# Editing a nanobody against a Methylobacterium BON domain protein

The target is a BON domain-containing protein from an unclassified Methylobacterium: MAKNSSGSRGKTNPEIEPAYRALVLGKDGSLVGSVRLDSRNDEEACARAKALVDGHAIELWQGVRFIEHFPMGD

The starting binder is a nanobody, numbered sequentially like the target: QVQLVESGGGLVRPGGSLRLSCAASGSSISGYVMGWYRQAPGKQRELVARISEYGTTAYADSVKGRFTISRDNAKNAVYLQMNSLKPEDTAVYYCNAVERTEDYYQYWGQGTQVTVSS

Backbone model:
Amino acid sequence: MAKNSSGSRGKTNPEIEPAYRALVLGKDGSLVGSVRLDSRNDEEACARAKALVDGHAIELWQGVRFIEHFPMGD
Amino acid sequence: QVQLVESGGGLVRPGGSLRLSCAASGSSISGYVMGWYRQAPGKQRELVARISEYGTTAYADSVKGRFTISRDNAKNAVYLQMNSLKPEDTAVYYCNAVERTEDYYQYWGQGTQVTVSS
Repeated sequence: MAKNSSGSRGKTNPEIEPAYRALVLGKDGSLVGSVRLDSRNDEEACARAKALVDGHAIELWQGVRFIEHFPMGD
Repeated sequence: QVQLVESGGGLVRPGGSLRLSCAASGSSISGYVMGWYRQAPGKQRELVARISEYGTTAYADSVKGRFTISRDNAKNAVYLQMNSLKPEDTAVYYCNAVERTEDYYQYWGQGTQVTVSS
């Protein structure tokens, strides 16, 4: 089994790609909850995270990779 | 685990500049995604800037082109250079660290006040 990412030179990688997560934020920026998104790419994940904005700001992450902060609409 | 202390806030006139610093202790920041948030009275705390452990940055639309986040892992510090300041930038600015875990543990500083007024 050998799925190497682009830019890798000759390494085997077990494919462990973290799921997208939409972090639900409270008024003080604290984490109130999170929602796992089974999205295929950043564009799809952003659309789904943006649709979750409802009274709370949403931060979209994939593992340690921060993608986008969607503010509450007020 | 990590403790964060902000400094560099103050009173500045519109168009001015400030540089905020965030000194970290207790753990190296090299394993954290660092950020700056701000909160004005009565408003939700909002993201200003983030910087990944690899140096990749992201900014709120309202500050793009005016603010620059940077990190210096050797000094265990994060900075926010704030240029072309506007009255709407007035807020308490908080340093934030997010640990790479499935819980996304957050650590916050106590904040530093930035006031932009004529």

However plausible they look, all the structures and binding effects here are computed predictions, not measurements.

1. From what the model says, Y104D + Q106S likely diminishes binding. In the starting binder's CDR3 loop, Tyr104 rests against the target's Arg21, Leu23, Trp61 and Gly63 and hydrogen-bonds to the Gly63 backbone, while Gln106 bonds to the backbone of target Gly29. The variant has no reliable pose. Both replacements are shorter, and aspartate probably makes a poor cover for a partly greasy patch. The starting sequence remains the working design.

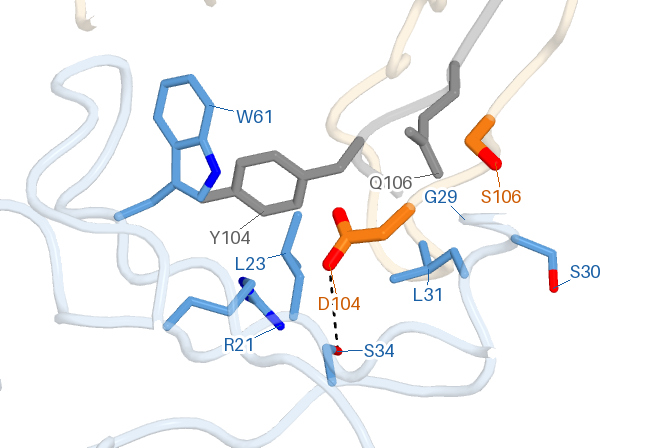
Y104D + Q106S near target Arg21, Leu23, Gly29 and Trp61, with old side chains gray, new ones orange and target residues blue. Throughout, dashed lines are the polar contacts of just the one model drawn; the text counts only contacts that most of the models share.

2. The binder is changed by V33D + A58L, and the predicted result is impaired binding. Val33 in CDR1 normally touches target Trp61, and Ala58 in CDR2 touches target Phe66. The model cannot place this variant with confidence. A charge beside the tryptophan could be costly, or leucine could crowd the phenylalanine, but the pair cannot tell us which. Neither edit is kept.

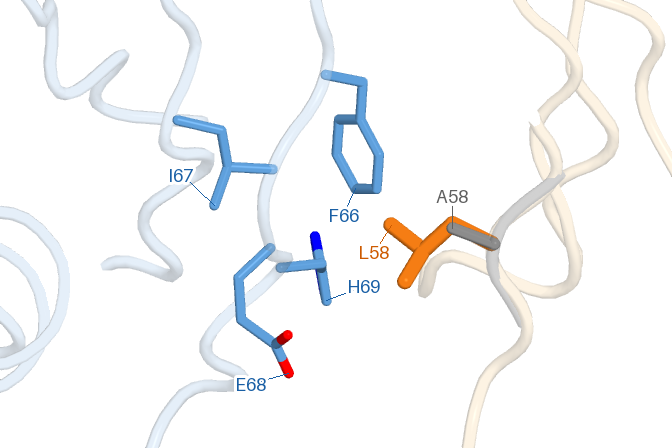
A58L laid onto the earlier design's pose, with target Phe66 and His69.

3. The R100Y + Y104S variant is thought to leave the binder less able to bind the target. Before the edits, CDR3's Arg100 leans on target Val64, and afterward the docking is uncertain. Serine retains a hydroxyl at 104 but lacks the ring that covers target Leu23 and Trp61, and a new tyrosine at 100 apparently does not compensate. The working design stands.

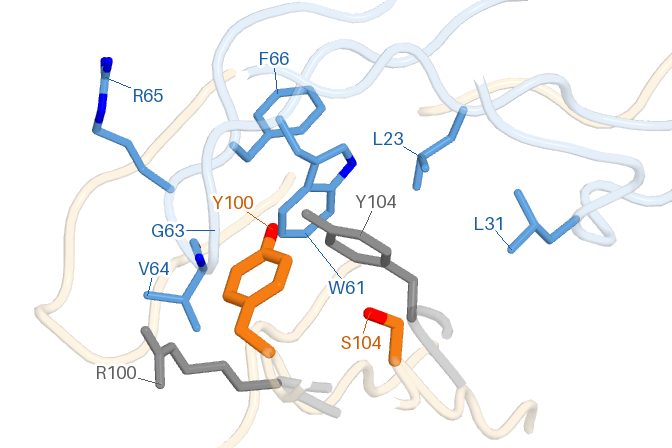
R100Y + Y104S laid onto the earlier design's pose, with target Leu23, Trp61, Gly63 and Val64.

4. Carrying R100K + D103N + Y104E, the binder is expected to form a weaker interaction than the working design does. Lysine preserves the charge at 100, and the binder's Asp103 only grazes target Leu31, so replacing Tyr104 looks like the most disruptive change. Glutamate could in principle pair with target Arg21, but no dependable pose supports that. All three edits are dropped.

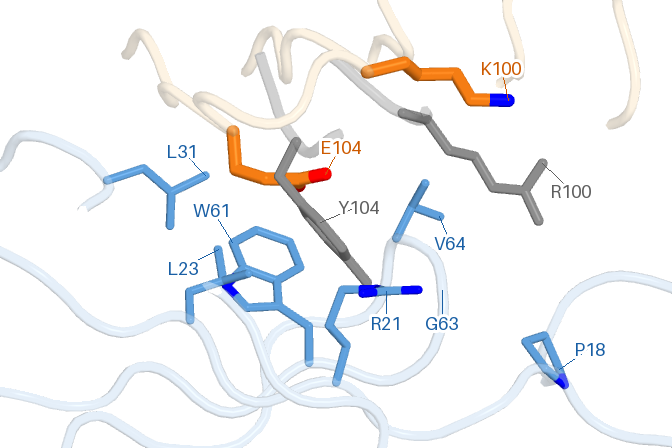
R100K + Y104E near target Arg21, Leu23, Trp61 and Val64.

5. If R50W + V98F is introduced, the computed verdict for binding is impairment. Arg50 in CDR2 forms a salt bridge with target Glu59 and lies against target Trp61 and Phe66, while CDR3's Val98 also meets Trp61. More rings might seem to suit this aromatic surface, but they remove the charge pairing and may not fit. The variant's position is unresolved, and it is set aside.

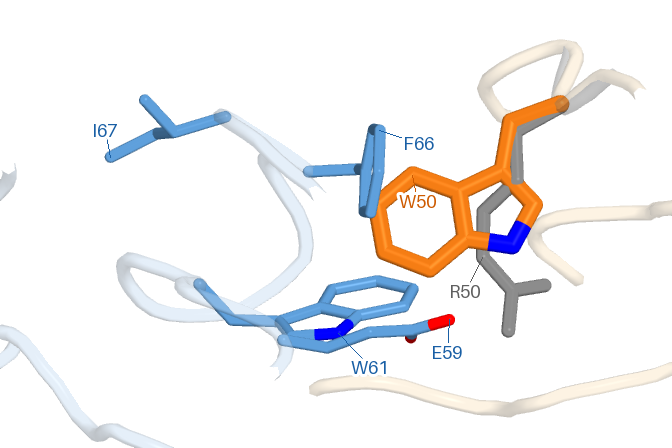
R50W laid onto the earlier design's pose, with target Glu59, Trp61 and Phe66.

6. The R50Y + V98I variant, set against the working design, is a weaker binder in the model. Isoleucine is a much gentler change beside target Trp61, and tyrosine could offer target Glu59 a hydrogen bond, yet again no convincing complex emerges. This design and the previous one both lose the Arg50 salt bridge, which suggests that the charge matters. Arg50 and Val98 stay.

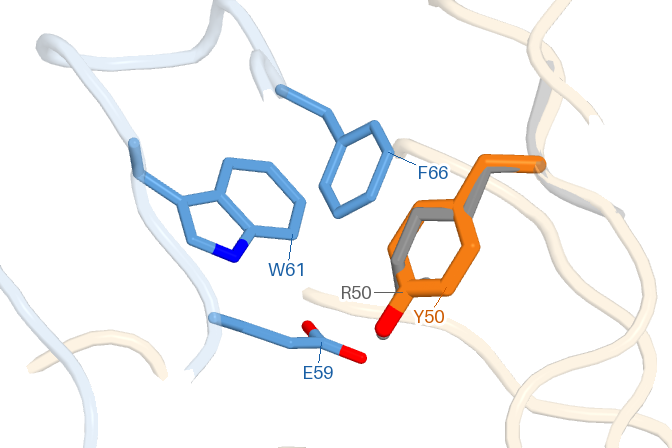
R50Y laid onto the earlier design's pose, with target Glu59, Trp61 and Phe66.

7. According to the model, E53L + Y54L + R100V likely enhances binding. Where Arg100 met only target Val64, the new Val100 nestles against Gly63 too. A compact nonpolar side chain plausibly suits this uncharged spot. In CDR2, position 53 just brushes target Val64 before and after, and 54 makes no lasting contact. The contacts point to Val100, though the credit cannot be separated, and all three edits enter the working design.

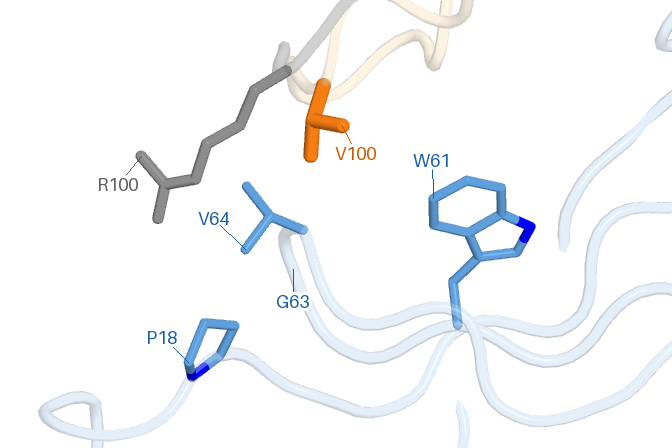
R100V with target Trp61, Gly63 and Val64.

8. Next comes L53Q + Y104W, and what follows in the prediction is poorer binding. The binder's Leu53 hardly reaches target Val64, whereas Tyr104 now sits on target Leu23 and Trp61 and still bonds to the Gly63 backbone. Tryptophan is aromatic too, but it is larger and puts its hydrogen-bond donor elsewhere. That may explain why no trustworthy pose is found. The edits are discarded.

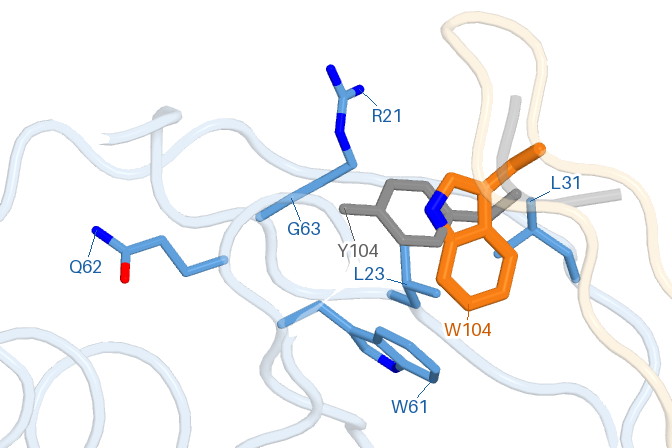
Y104W with target Arg21, Leu23, Trp61 and Gly63.

9. The L53I + V100I + Y104N variant is predicted to leave the binder far less able to bind the target. The isoleucines are modest changes at positions beside target Val64. Asparagine at 104, however, cannot match tyrosine's reach or its flat surface against target Leu23 and Trp61, making it the likeliest cause. The model settles on no clear binding mode, and the working design is unchanged.

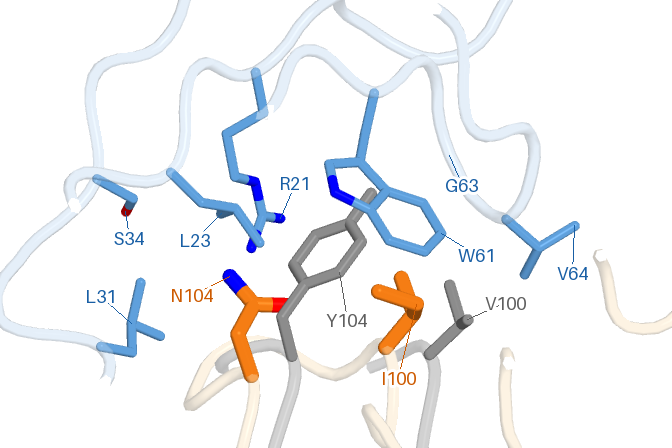
V100I + Y104N near target Leu23, Trp61, Gly63 and Val64.

10. With D103W + Y104G, the binder's modelled interaction is much weaker than the working design's. Glycine removes the side chain at 104 altogether and may loosen CDR3. Tryptophan adds a ring next door, but the Asp103 it replaces only skims target Leu31, so it is probably badly placed to fill the gap. There is no credible pose to inspect, and neither edit survives.

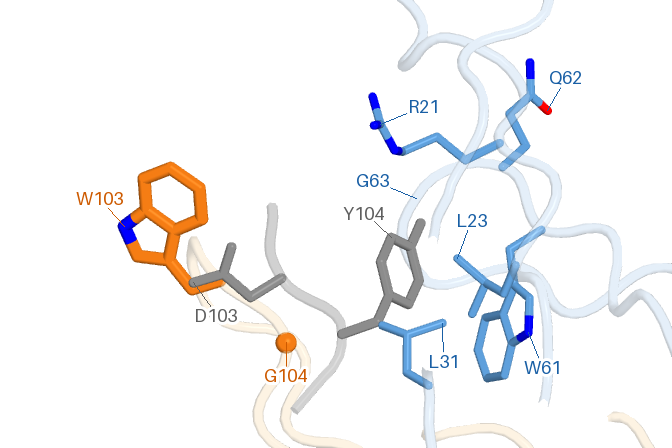
D103W + Y104G laid onto the earlier design's pose, with target Leu23, Leu31, Trp61 and Gly63.

11. If S28T + D103V is introduced, the predicted verdict is a large improvement. Position 28 in CDR1 has no stable target contact as either residue, and Val103 gives up aspartate's faint touch on target Leu31. Elsewhere, the binder's Gln106 gains a hydrogen bond to the Leu31 backbone. The loop may have settled differently, but the contacts do not explain a gain this large. Both edits are carried forward.

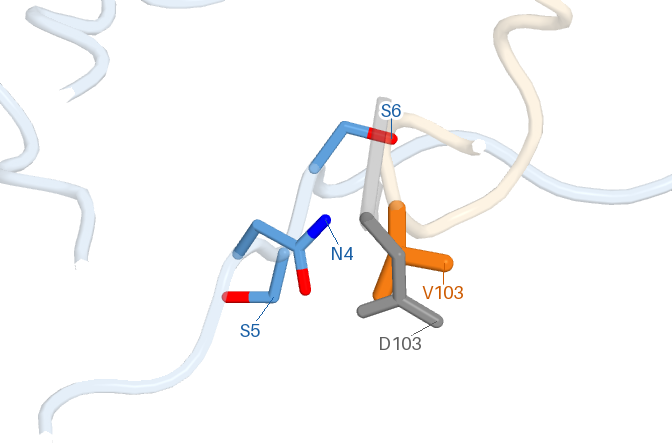
D103V with target Asn4, Ser5 and Ser6, the old binder laid onto the new pose.

12. Set against the working design, the S52D + T56R variant is computed to be a weaker binder. Neither CDR2 position had a persistent contact before. Now Asp52 grazes target Val64, and Arg56 lies against target Arg65, where like charges may repel. Farther away, the binder's Gln44 loses touch with target Met72, and Gln106 loses its bond to target Leu31. The pair is not adopted.

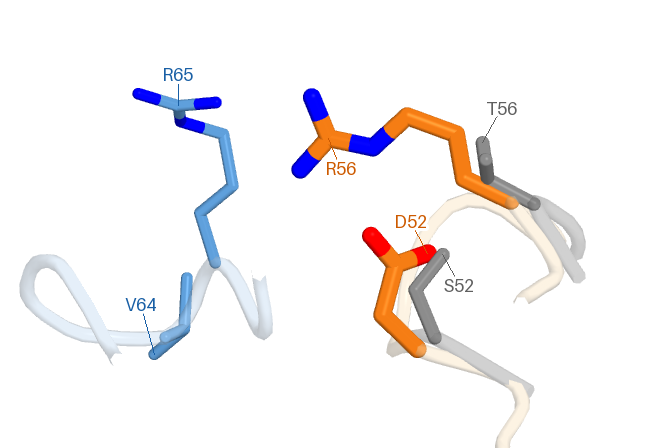
S52D + T56R with target Val64 and Arg65.

13. From what the model says, V33Y + V103A likely diminishes binding sharply. The binder's Val33 is tucked against target Trp61 and Val64 at this stage, while Val103 has no regular partner. The variant cannot be docked reliably. Together with design 2, this hints that position 33 needs something small and nonpolar, although each test includes a second edit. Both valines stay.

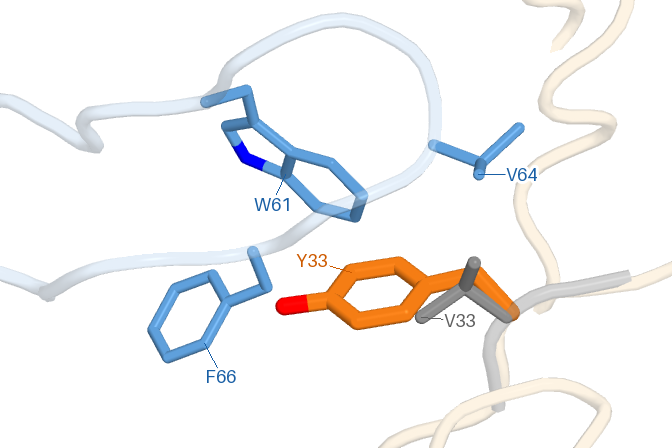
V33Y laid onto the earlier design's pose, with target Trp61, Val64 and Phe66.

14. The binder is changed by V103D + Q106F, and the model expects enhanced binding. Gln106's hydrogen bonds to the backbone of target Gly29 and Leu31 give way to Phe106 packing against Leu23 and Leu25, both on a target strand. Burying those leucines plausibly repays the lost bonds. Position 103 returns to aspartate, still without a steady contact, so valine there is evidently not essential. This becomes the working design.

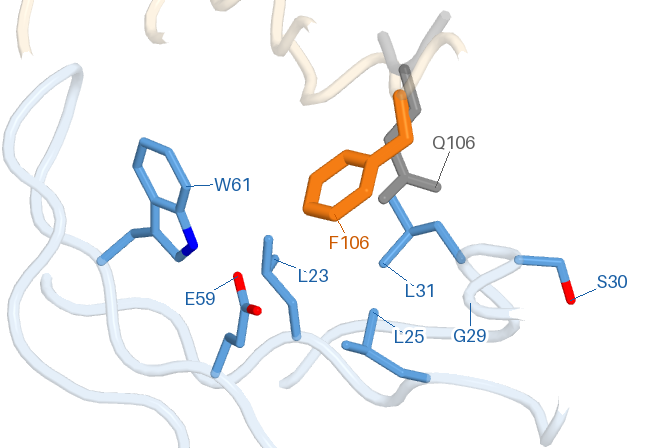
Q106F with target Leu23, Leu25, Gly29 and Leu31.

15. The S52D + A58N variant is thought to leave the binder about as able to bind the target as before. Asn58 rests on target Phe66 just as alanine does, and position 52 holds no consistent contact either way. This apparent tolerance of Asp52 casts some suspicion on Arg56 in design 12, though the backgrounds differ. With no clear gain, the working design stays.

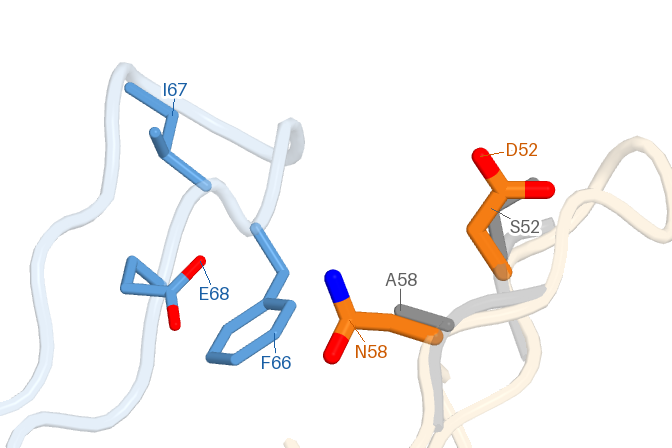
S52D + A58N near target Phe66, Ile67 and Glu68.

16. Carrying A58N + E102R, the binder forms a weaker predicted interaction than the working design. Asn58 again touches target Phe66, and CDR3's position 102 stays out of steady contact. The binder even gains a salt bridge from Asp103 to target Arg21 and packing from Val100 to target Trp61, so the contacts do not account for the decline. Given design 15, the charge reversal at 102 is the likelier culprit. Neither edit is retained.

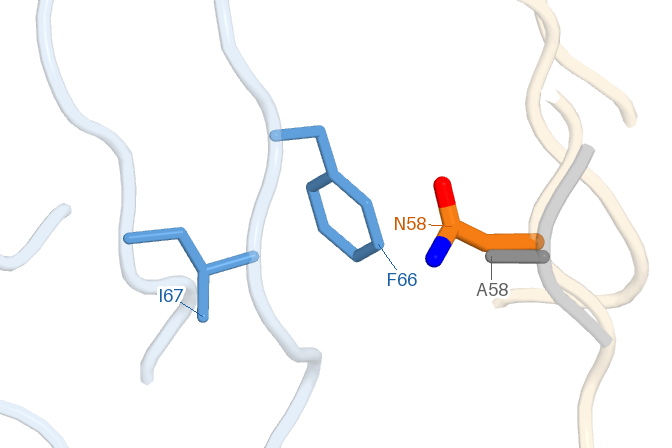
A58N with target Phe66 and Ile67.

17. If R50K + V100I is introduced, the computed verdict is essentially no change. The binder's Lys50 keeps the salt bridge to target Glu59 and the packing on Trp61 and Phe66, supporting the idea that a long, positive side chain is what counts. Ile100 holds on to target Val64 but loses Gly63. Its apparent harmlessness here points further toward Y104N in design 9. The working design is kept.

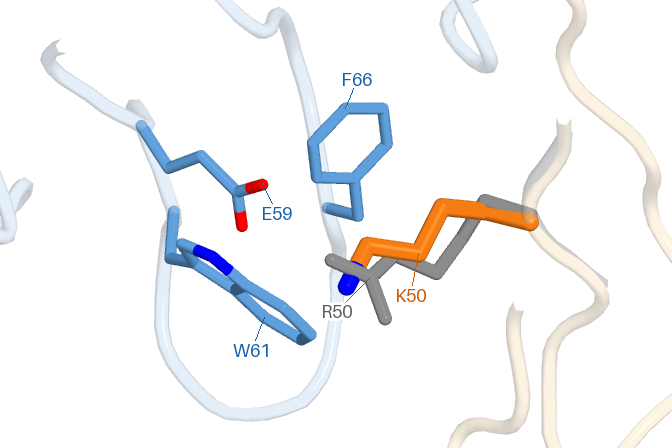
R50K with target Glu59, Trp61 and Phe66.

The best overall is design 14, which differs from the start by S28T + E53L + Y54L + R100V + Q106F. It is predicted to bind far better than the starting nanobody, and its interface is modelled with confidence.

Its sequence is: QVQLVESGGGLVRPGGSLRLSCAASGSTISGYVMGWYRQAPGKQRELVARISLLGTTAYADSVKGRFTISRDNAKNAVYLQMNSLKPEDTAVYYCNAVEVTEDYYFYWGQGTQVTVSS

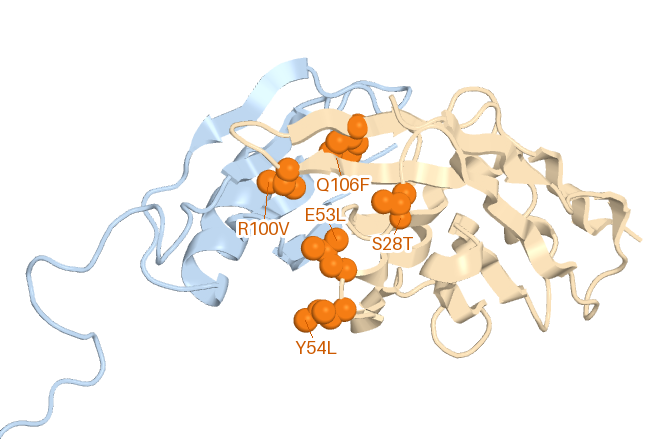
The whole final complex, with the target pale blue, the binder pale orange and side chains that differ from the start as orange spheres.

So what does this target want? The predictions favor a binder that covers the hydrophobic strand residues around target Trp61 while pairing with nearby Glu59. That means small nonpolar side chains at binder positions 33 and 98, valine or isoleucine at 100, and arginine or lysine at 50. They also favor tyrosine at 104, for its packing and its bond to target Gly63, and phenylalanine at 106 over target Leu23 and Leu25. Alanine or asparagine at 58 can sit against target Phe66.

The binder's framework carries the rest of the modelled interface, though no edit tests it. Tyr37 hydrogen-bonds to target Glu59, Lys43 pairs with Asp74, and Leu47 meets Phe66 and His69. Binder residues Gln39, Gln44, Arg45 and Trp108 hold the target loop from Gly26 to Gly29.

The predictions argue against replacing Tyr104, putting aspartate or tyrosine at 33, trading the charge at 50 for a ring, and perhaps placing arginine at 56 or 102. Since every design combines edits, these preferences are inferences from the pattern, and the large predicted gain in design 11 remains mostly unexplained.